# Fitting a minibinder to gamma-glutamylcyclotransferase

How can a small helical protein grip a surface that mixes charged side chains, nonpolar patches and exposed loop backbone? This site on gamma-glutamylcyclotransferase from Pseudomonadota poses that problem for a 63-residue minibinder.

Target: MAAGMKWYFAYGSNMDARRLFDDRMKSKGIVWGERIGGRLDGWRLTFDKLVTRAGAPPGAGAGNIVTASGEAVHGTLNLLPPAGFDELDVHEGVAGGHYERRTVPVVRADNGEAVEAIAYVALKVAAGLRPTRAYLACLLAGRDLLPADYWERLGATPTVD

Starting binder: MRTPREYFEASMERFAAELDRYENDPSLSPEEREMARADTLEMASNVKDDFIVAMRDERRRRQ

In silico complex, binder last:
Amino acid sequence: MAAGMKWYFAYGSNMDARRLFDDRMKSKGIVWGERIGGRLDGWRLTFDKLVTRAGAPPGAGAGNIVTASGEAVHGTLNLLPPAGFDELDVHEGVAGGHYERRTVPVVRADNGEAVEAIAYVALKVAAGLRPTRAYLACLLAGRDLLPADYWERLGATPTVD
Amino acid sequence: MRTPREYFEASMERFAAELDRYENDPSLSPEEREMARADTLEMASNVKDDFIVAMRDERRRRQ
């Protein structure tokens, strides 16, 4: 493992590898490592993060995770250098209080071992929000690294459009 | 860029360039283009919030 690399746990739109790596990391010269499946026990996926962009559909929400005993979130683990996290902080609006970094124990799908990973947990939330179809499609792009039944349940998520 | 204004201005220039890139990328499906555009606009909104907070904090410190 290269020095300074840490695991990033993606459960939302950054499960789309093109979006995460080709659109964001590559254009900034950021080299990334492994991308594998992961499970975060004791949490559940929500779509309650407030979307603040101009032109957002009414009721649109972005992904979030909240503690939930007995539930689990599946996603991707992505090995990133410090510069990768600096870039993610911009995209996640950390300085403006949109998301915050949280260290969480994620079980690697390939070997069953827990690793410390950084996830982004929403601070600006509201009830009653749902993703757009385009947002949900980013999560579904993680198909190669998600359990089939989890992926199917994601596909049934109600959208605003 | 050390000042909040410099960070804000550089970020807005970056996001404008990204929007142009996505608009002109033939490899993106219509849905991919829409999501890339939406994501870039969301980042612009986030950075605007950062800048507003930074300016408010500077005014508070001078009082």

Every structure and binding outcome here is predicted by computer, not measured. Each step alters the parent sequence, meaning the best design so far. Substituted residues are always the binder's, and their contact partners are the target's.

## Step 1

R14 forms a salt bridge with target E87 near the like-charged K28, E32 pairs with R18, A38 rests on R53, and F15 has no lasting partner. Would R14→Y + F15→W + E32→I + A38→T change predicted binding?

Yes, it weakens, and no reliable pose emerges. Losing the salt bridges may be responsible.

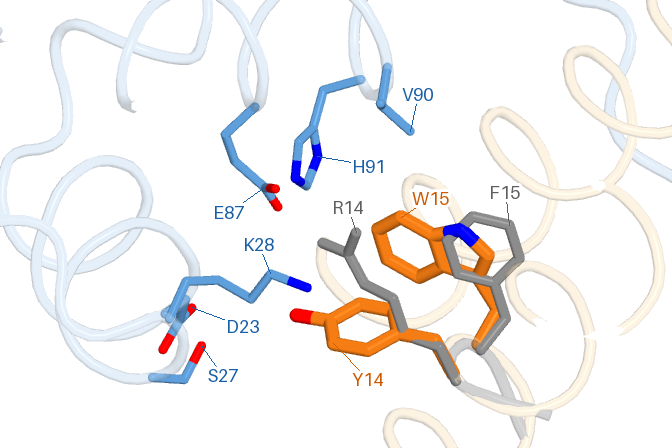
R14→Y + F15→W on the parent's pose near target K28 and E87, with old side chains gray, new ones orange and target residues blue. The close-ups each come from a single predicted structure, whose polar contacts are dashed; the description keeps to bonds found in a majority of the models.

## Step 2

D39 pairs with target R19 and R24, E42 grips the V51–R53 loop, and D49 engages H98 and K124. Is D39→S + E42→S + D49→L predicted to bind worse than the parent sequence?

Yes, far worse, with no dependable placement. Stripping carboxylates from a helix facing basic residues is the likely cost.

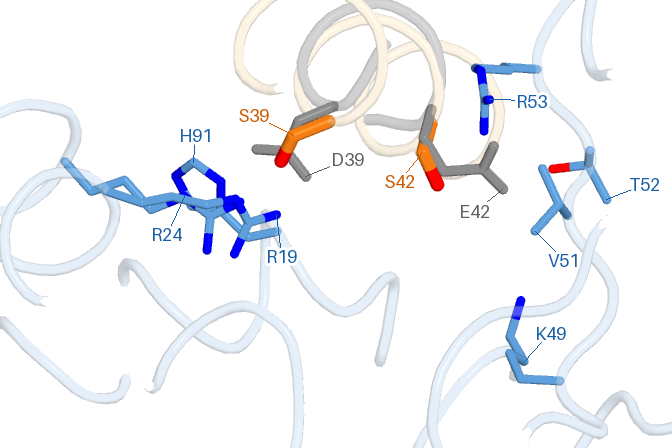
E42→S + D39→S on the parent's pose, with target R19, R24 and R53.

## Step 3

R21 hydrogen-bonds to the target's D23 backbone, L28 grazes R18, L41 lies against R53, and M43 against H91. Which way does predicted affinity move with R21→N + L28→A + L41→F + M43→Q?

Downward, and the pose becomes uncertain. Disturbed nonpolar packing may contribute.

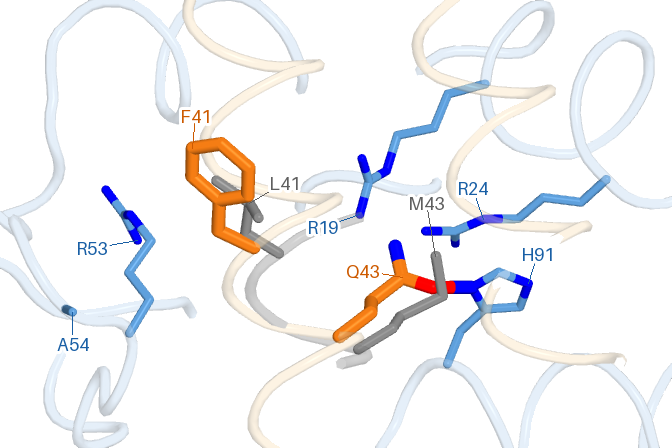
M43→Q + L41→F near target H91 and R53.

## Step 4

E31, on helix 2, only brushes target A134. Would E31→L make the binder hold on any differently?

Yes, it is predicted to bind far more strongly. L31 nestles against target R133 and A134, whose hydrocarbon stem and methyl group probably suit leucine better than a carboxylate. This variant becomes the parent sequence.

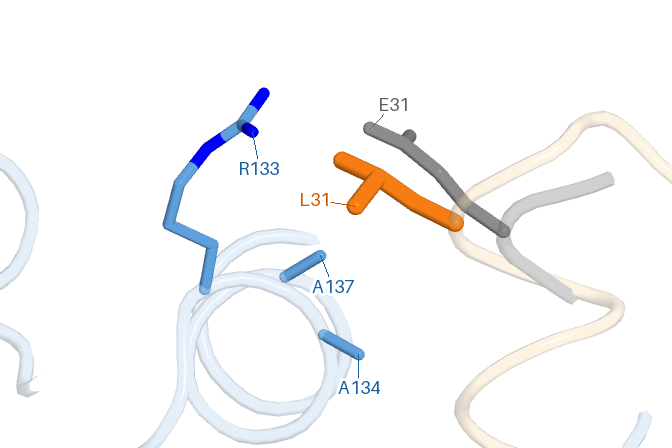
E31→L beside target R133, A134 and A137.

## Step 5

E18, on helix 1, forms a salt bridge with target R24. Is E18→H a worse binder in the model?

Yes, it is worse. H18 merely skims target D23, and a mostly neutral histidine presumably cannot replace the charge pair.

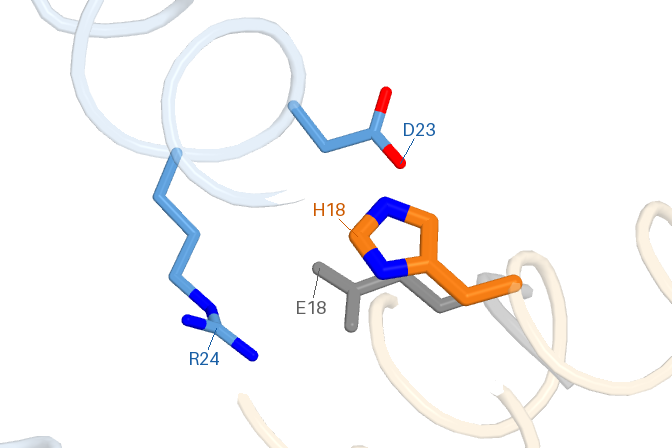
E18→H beside target D23 and R24.

## Step 6

Y22 lightly touches target D23 and R24, L31 covers R133 and A134, D39 bridges R19 and R24, and E42 holds V51–R53. Where does computed affinity go with Y22→H + L31→Y + D39→Q + E42→I?

Sharply downward, leaving no trustworthy pose. As in step 2, binder D39 and E42 disappear together, suggesting a shared cause.

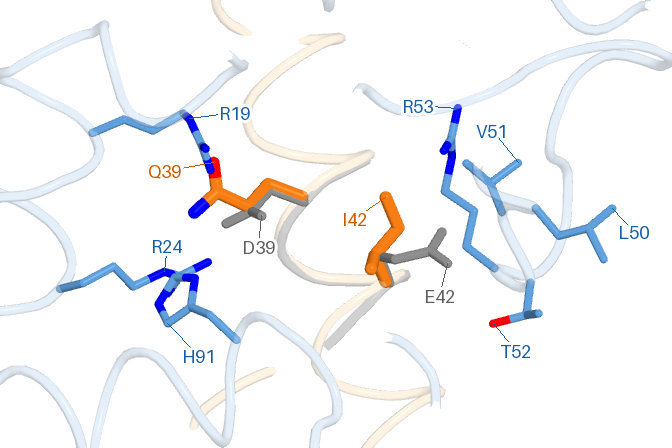
E42→I + D39→Q on the parent's pose, with target R19, R24, T52 and R53.

## Step 7

R14 sits near target R24 and K28; M35 contacts R19, A134, Y135 and C138; M43 meets R24 and H91; and N46 engages H91, G93 and H98. Would R14→W + M35→V + M43→T + N46→Q alter modelled binding?

Yes, it weakens. W14 leans on target K28, T43 hydrogen-bonds to H91 and Q46 reaches K49, but V35 loses R19 and Y135, and T43 loses R24. The new contacts apparently cannot repay the lost packing.

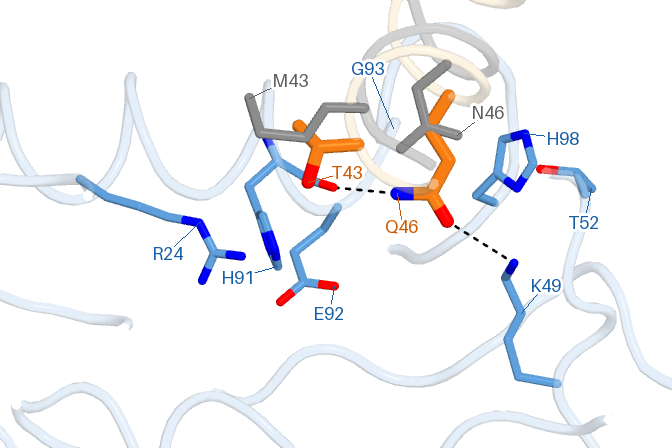
N46→Q + M43→T among target K49, H91 and H98.

## Step 8

R14 faces like charges, A38 and L41 flank target R53, and E42 bonds to T52 and R53. Is R14→L + A38→V + L41→F + E42→A expected to bind less well?

Yes. Of the new residues only V38 keeps a partner, and binder S45 also releases target T52. Loosening this loop probably outweighs binder N46's new hold on target V90.

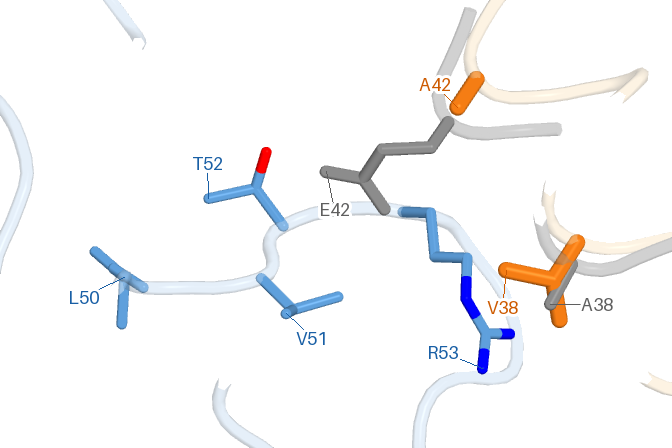
E42→A + A38→V beside target V51, T52 and R53.

## Step 9

L31 rests on target R133 and A134, E42 clasps V51–R53, and D49 hydrogen-bonds to H98. In which direction does L31→M + E42→A + D49→I take predicted affinity?

Steeply downward, without a credible pose. Alanine and isoleucine side chains cannot hydrogen-bond, which may explain part of the fall.

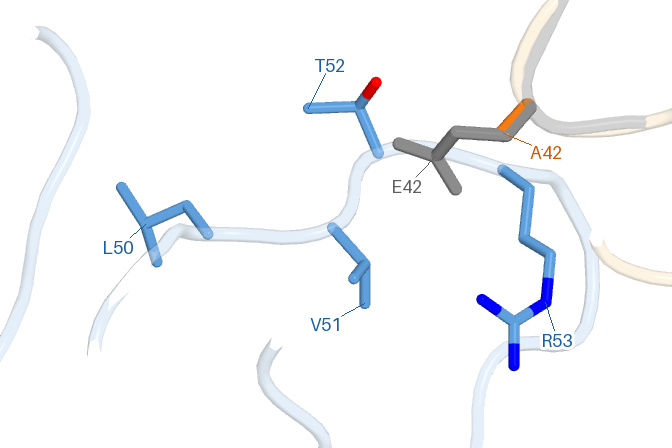
E42→A on the parent's pose, beside target T52 and R53.

## Step 10

E18 pairs with target R24, L31 contacts R133 and A134, and K48 has no regular partner. Would E18→K + L31→E + K48→V make a difference?

Yes, computed binding is much weaker, and the placement is unreliable. Undoing step 4 while putting a positive charge near target R24 plausibly does double harm.

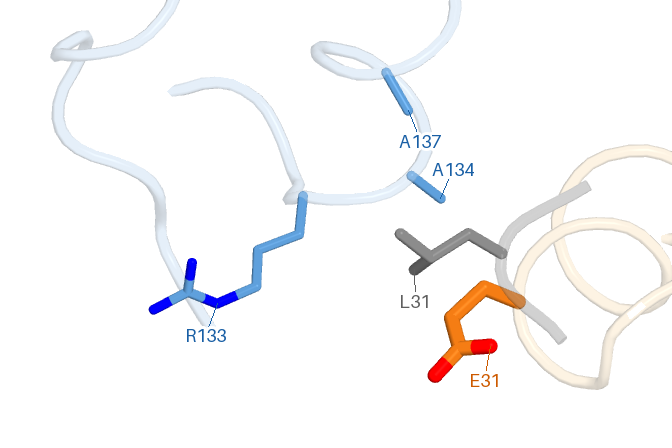
L31→E near target R133, A134 and A137.

## Step 11

R14 lies near target R24 and K28, Y22 grazes D23 and R24, and L41 leans on R53. Is R14→D + Y22→E + L41→Y predicted to bind worse?

Yes. Neither new acid finds a steady partner, Y41 scarcely reaches target R53, and binder E42 loses its hydrogen bonds to T52. Extra negative charge seems of little use when unpaired.

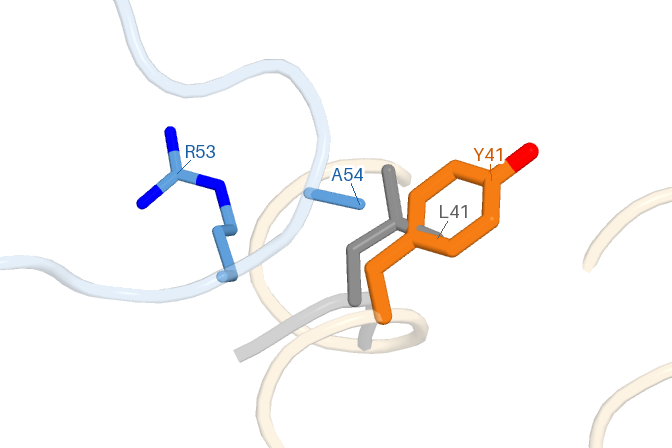
L41→Y beside target R53 and A54.

## Step 12

A38, on helix 2, sits against target R53. Which way does modelled affinity move with A38→V?

Downward. V38 still meets R53, while binder M35 trades target Y135 for A137 and binder Y22 gains contacts with R19 and D23. The branched side chain may nudge the helix, and valine also favors helices less than alanine does.

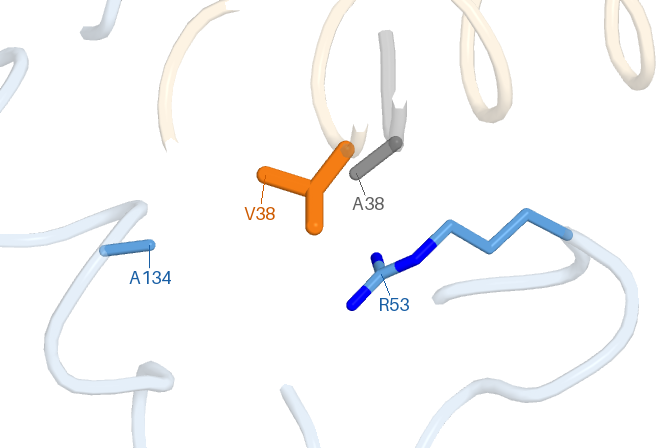
A38→V with target R53 and A134.

## Step 13

M35 touches target R19, A134, Y135 and C138; E42 holds V51–R53, including a salt bridge to R53; and D50 hydrogen-bonds to the G96 backbone. Would M35→E + E42→Q + D50→A change predicted binding?

Yes, it strengthens, and all three substitutions carry forward. E35 keeps most of the packing and adds a hydrogen bond to the target's Y135 backbone, while A50 rests on A95. Q42 preserves the loop hydrogen bonds without the salt bridge, suggesting that its charge is dispensable here. No single substitution can take the credit.

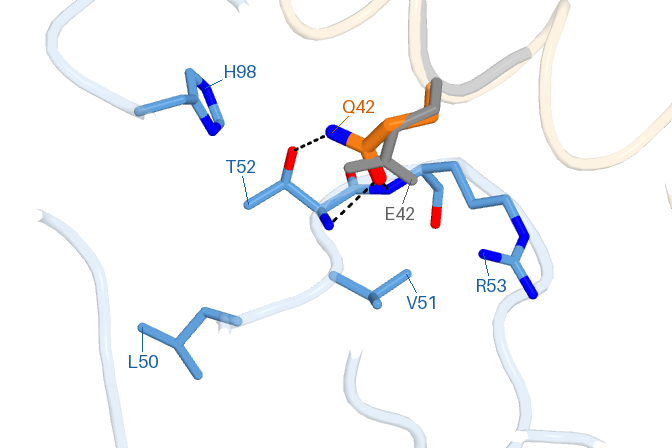
E42→Q beside target V51, T52 and R53.

## Step 14

E32 forms a salt bridge with target R18. Is E32→Q worse at binding than the parent sequence?

No, it is predicted to be about equivalent. Q32 hardly touches R18, while binder R14 regains its bridge to target E87. Either the lost pair matters little or the regained one compensates. The parent sequence keeps E32.

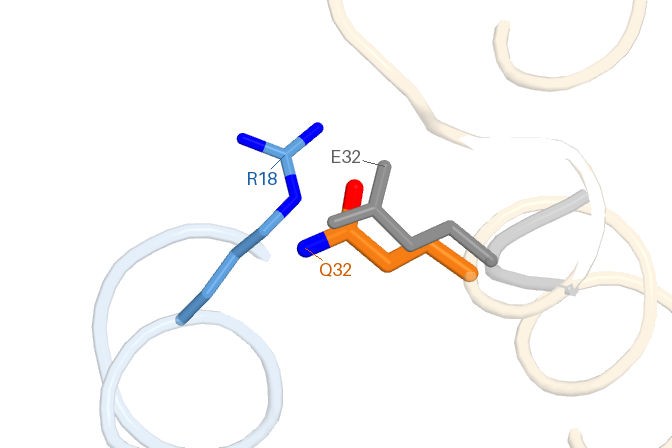
E32→Q beside target R18.

## Step 15

E32 pairs with target R18 and D39 with R19 and R24; N46 engages H91, G93 and H98; and A50 touches A95. Where does expected affinity go with E32→Y + D39→Q + N46→E + A50→T?

Far downward, with no convincing pose. Losing binder D39 is again a suspect, and glutamate cannot donate hydrogen bonds as the N46 amide can.

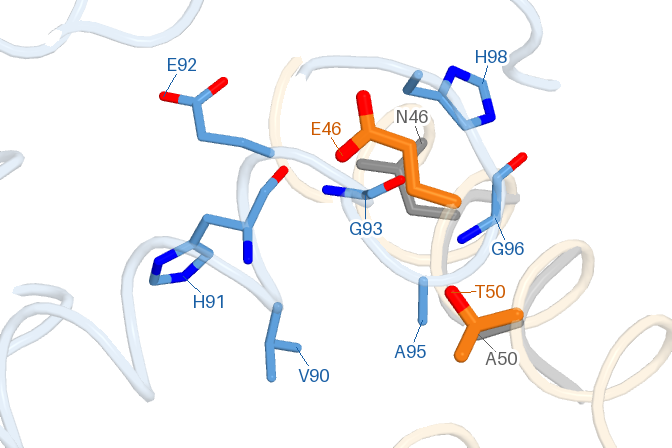
N46→E + A50→T on the parent's pose, near target H91, A95 and H98.

## Step 16

V47 brushes target V90, while F15, L19 and R59 make no lasting contact. Would F15→V + L19→K + V47→A + R59→A leave binding any different?

Yes, it is predicted to be stronger, and all four substitutions are kept. None of the new residues steadily touches the target, so direct contacts do not explain the gain. Helix 1 may settle differently: binder R14 now engages target E87 and V90, and binder R21 lies against D23, although binder N46 loses its packing with H98.

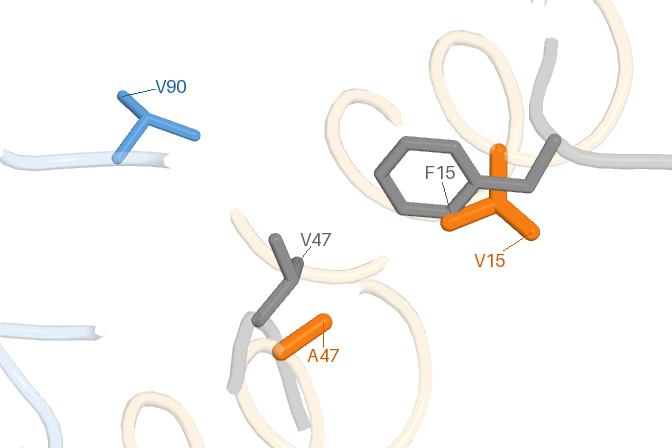
V47→A + F15→V with target V90.

## The final design and what the target wants

The step 16 variant is the overall best, with a confidently modelled interface and far better predicted binding than the start. It carries F15→V + L19→K + E31→L + M35→E + E42→Q + V47→A + D50→A + R59→A.

Final binder: MRTPREYFEASMERVAAEKDRYENDPSLSPLEREEARADTLQMASNAKDAFIVAMRDEARRRQ

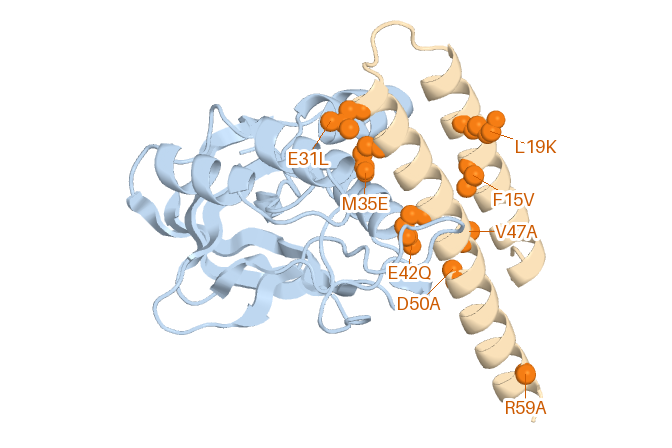
The final complex, with the target pale blue, the binder pale orange and side chains that differ from the start as orange spheres.

The predictions favor an interface carried mainly by helix 2. Single substitutions give the clearest lessons: leucine at binder position 31 against target A134, a small alanine at 38 beside R53, and glutamate at 18 on helix 1, which pairs with R24 when tested. The charge at 32 appears optional.

Grouped substitutions suggest, less firmly, aspartate at binder position 39 for target R19 and R24, and glutamine or glutamate at 42 for the T52–R53 backbone. They also favor long side chains at 35 and 43, leucine at 41, and hydrogen-bonding residues at 46 and 49 toward target H98. The predictions argue against removing several paired acids together, putting aromatic bulk beside target R53, or leaving binder position 42 unable to reach and hydrogen-bond to that loop.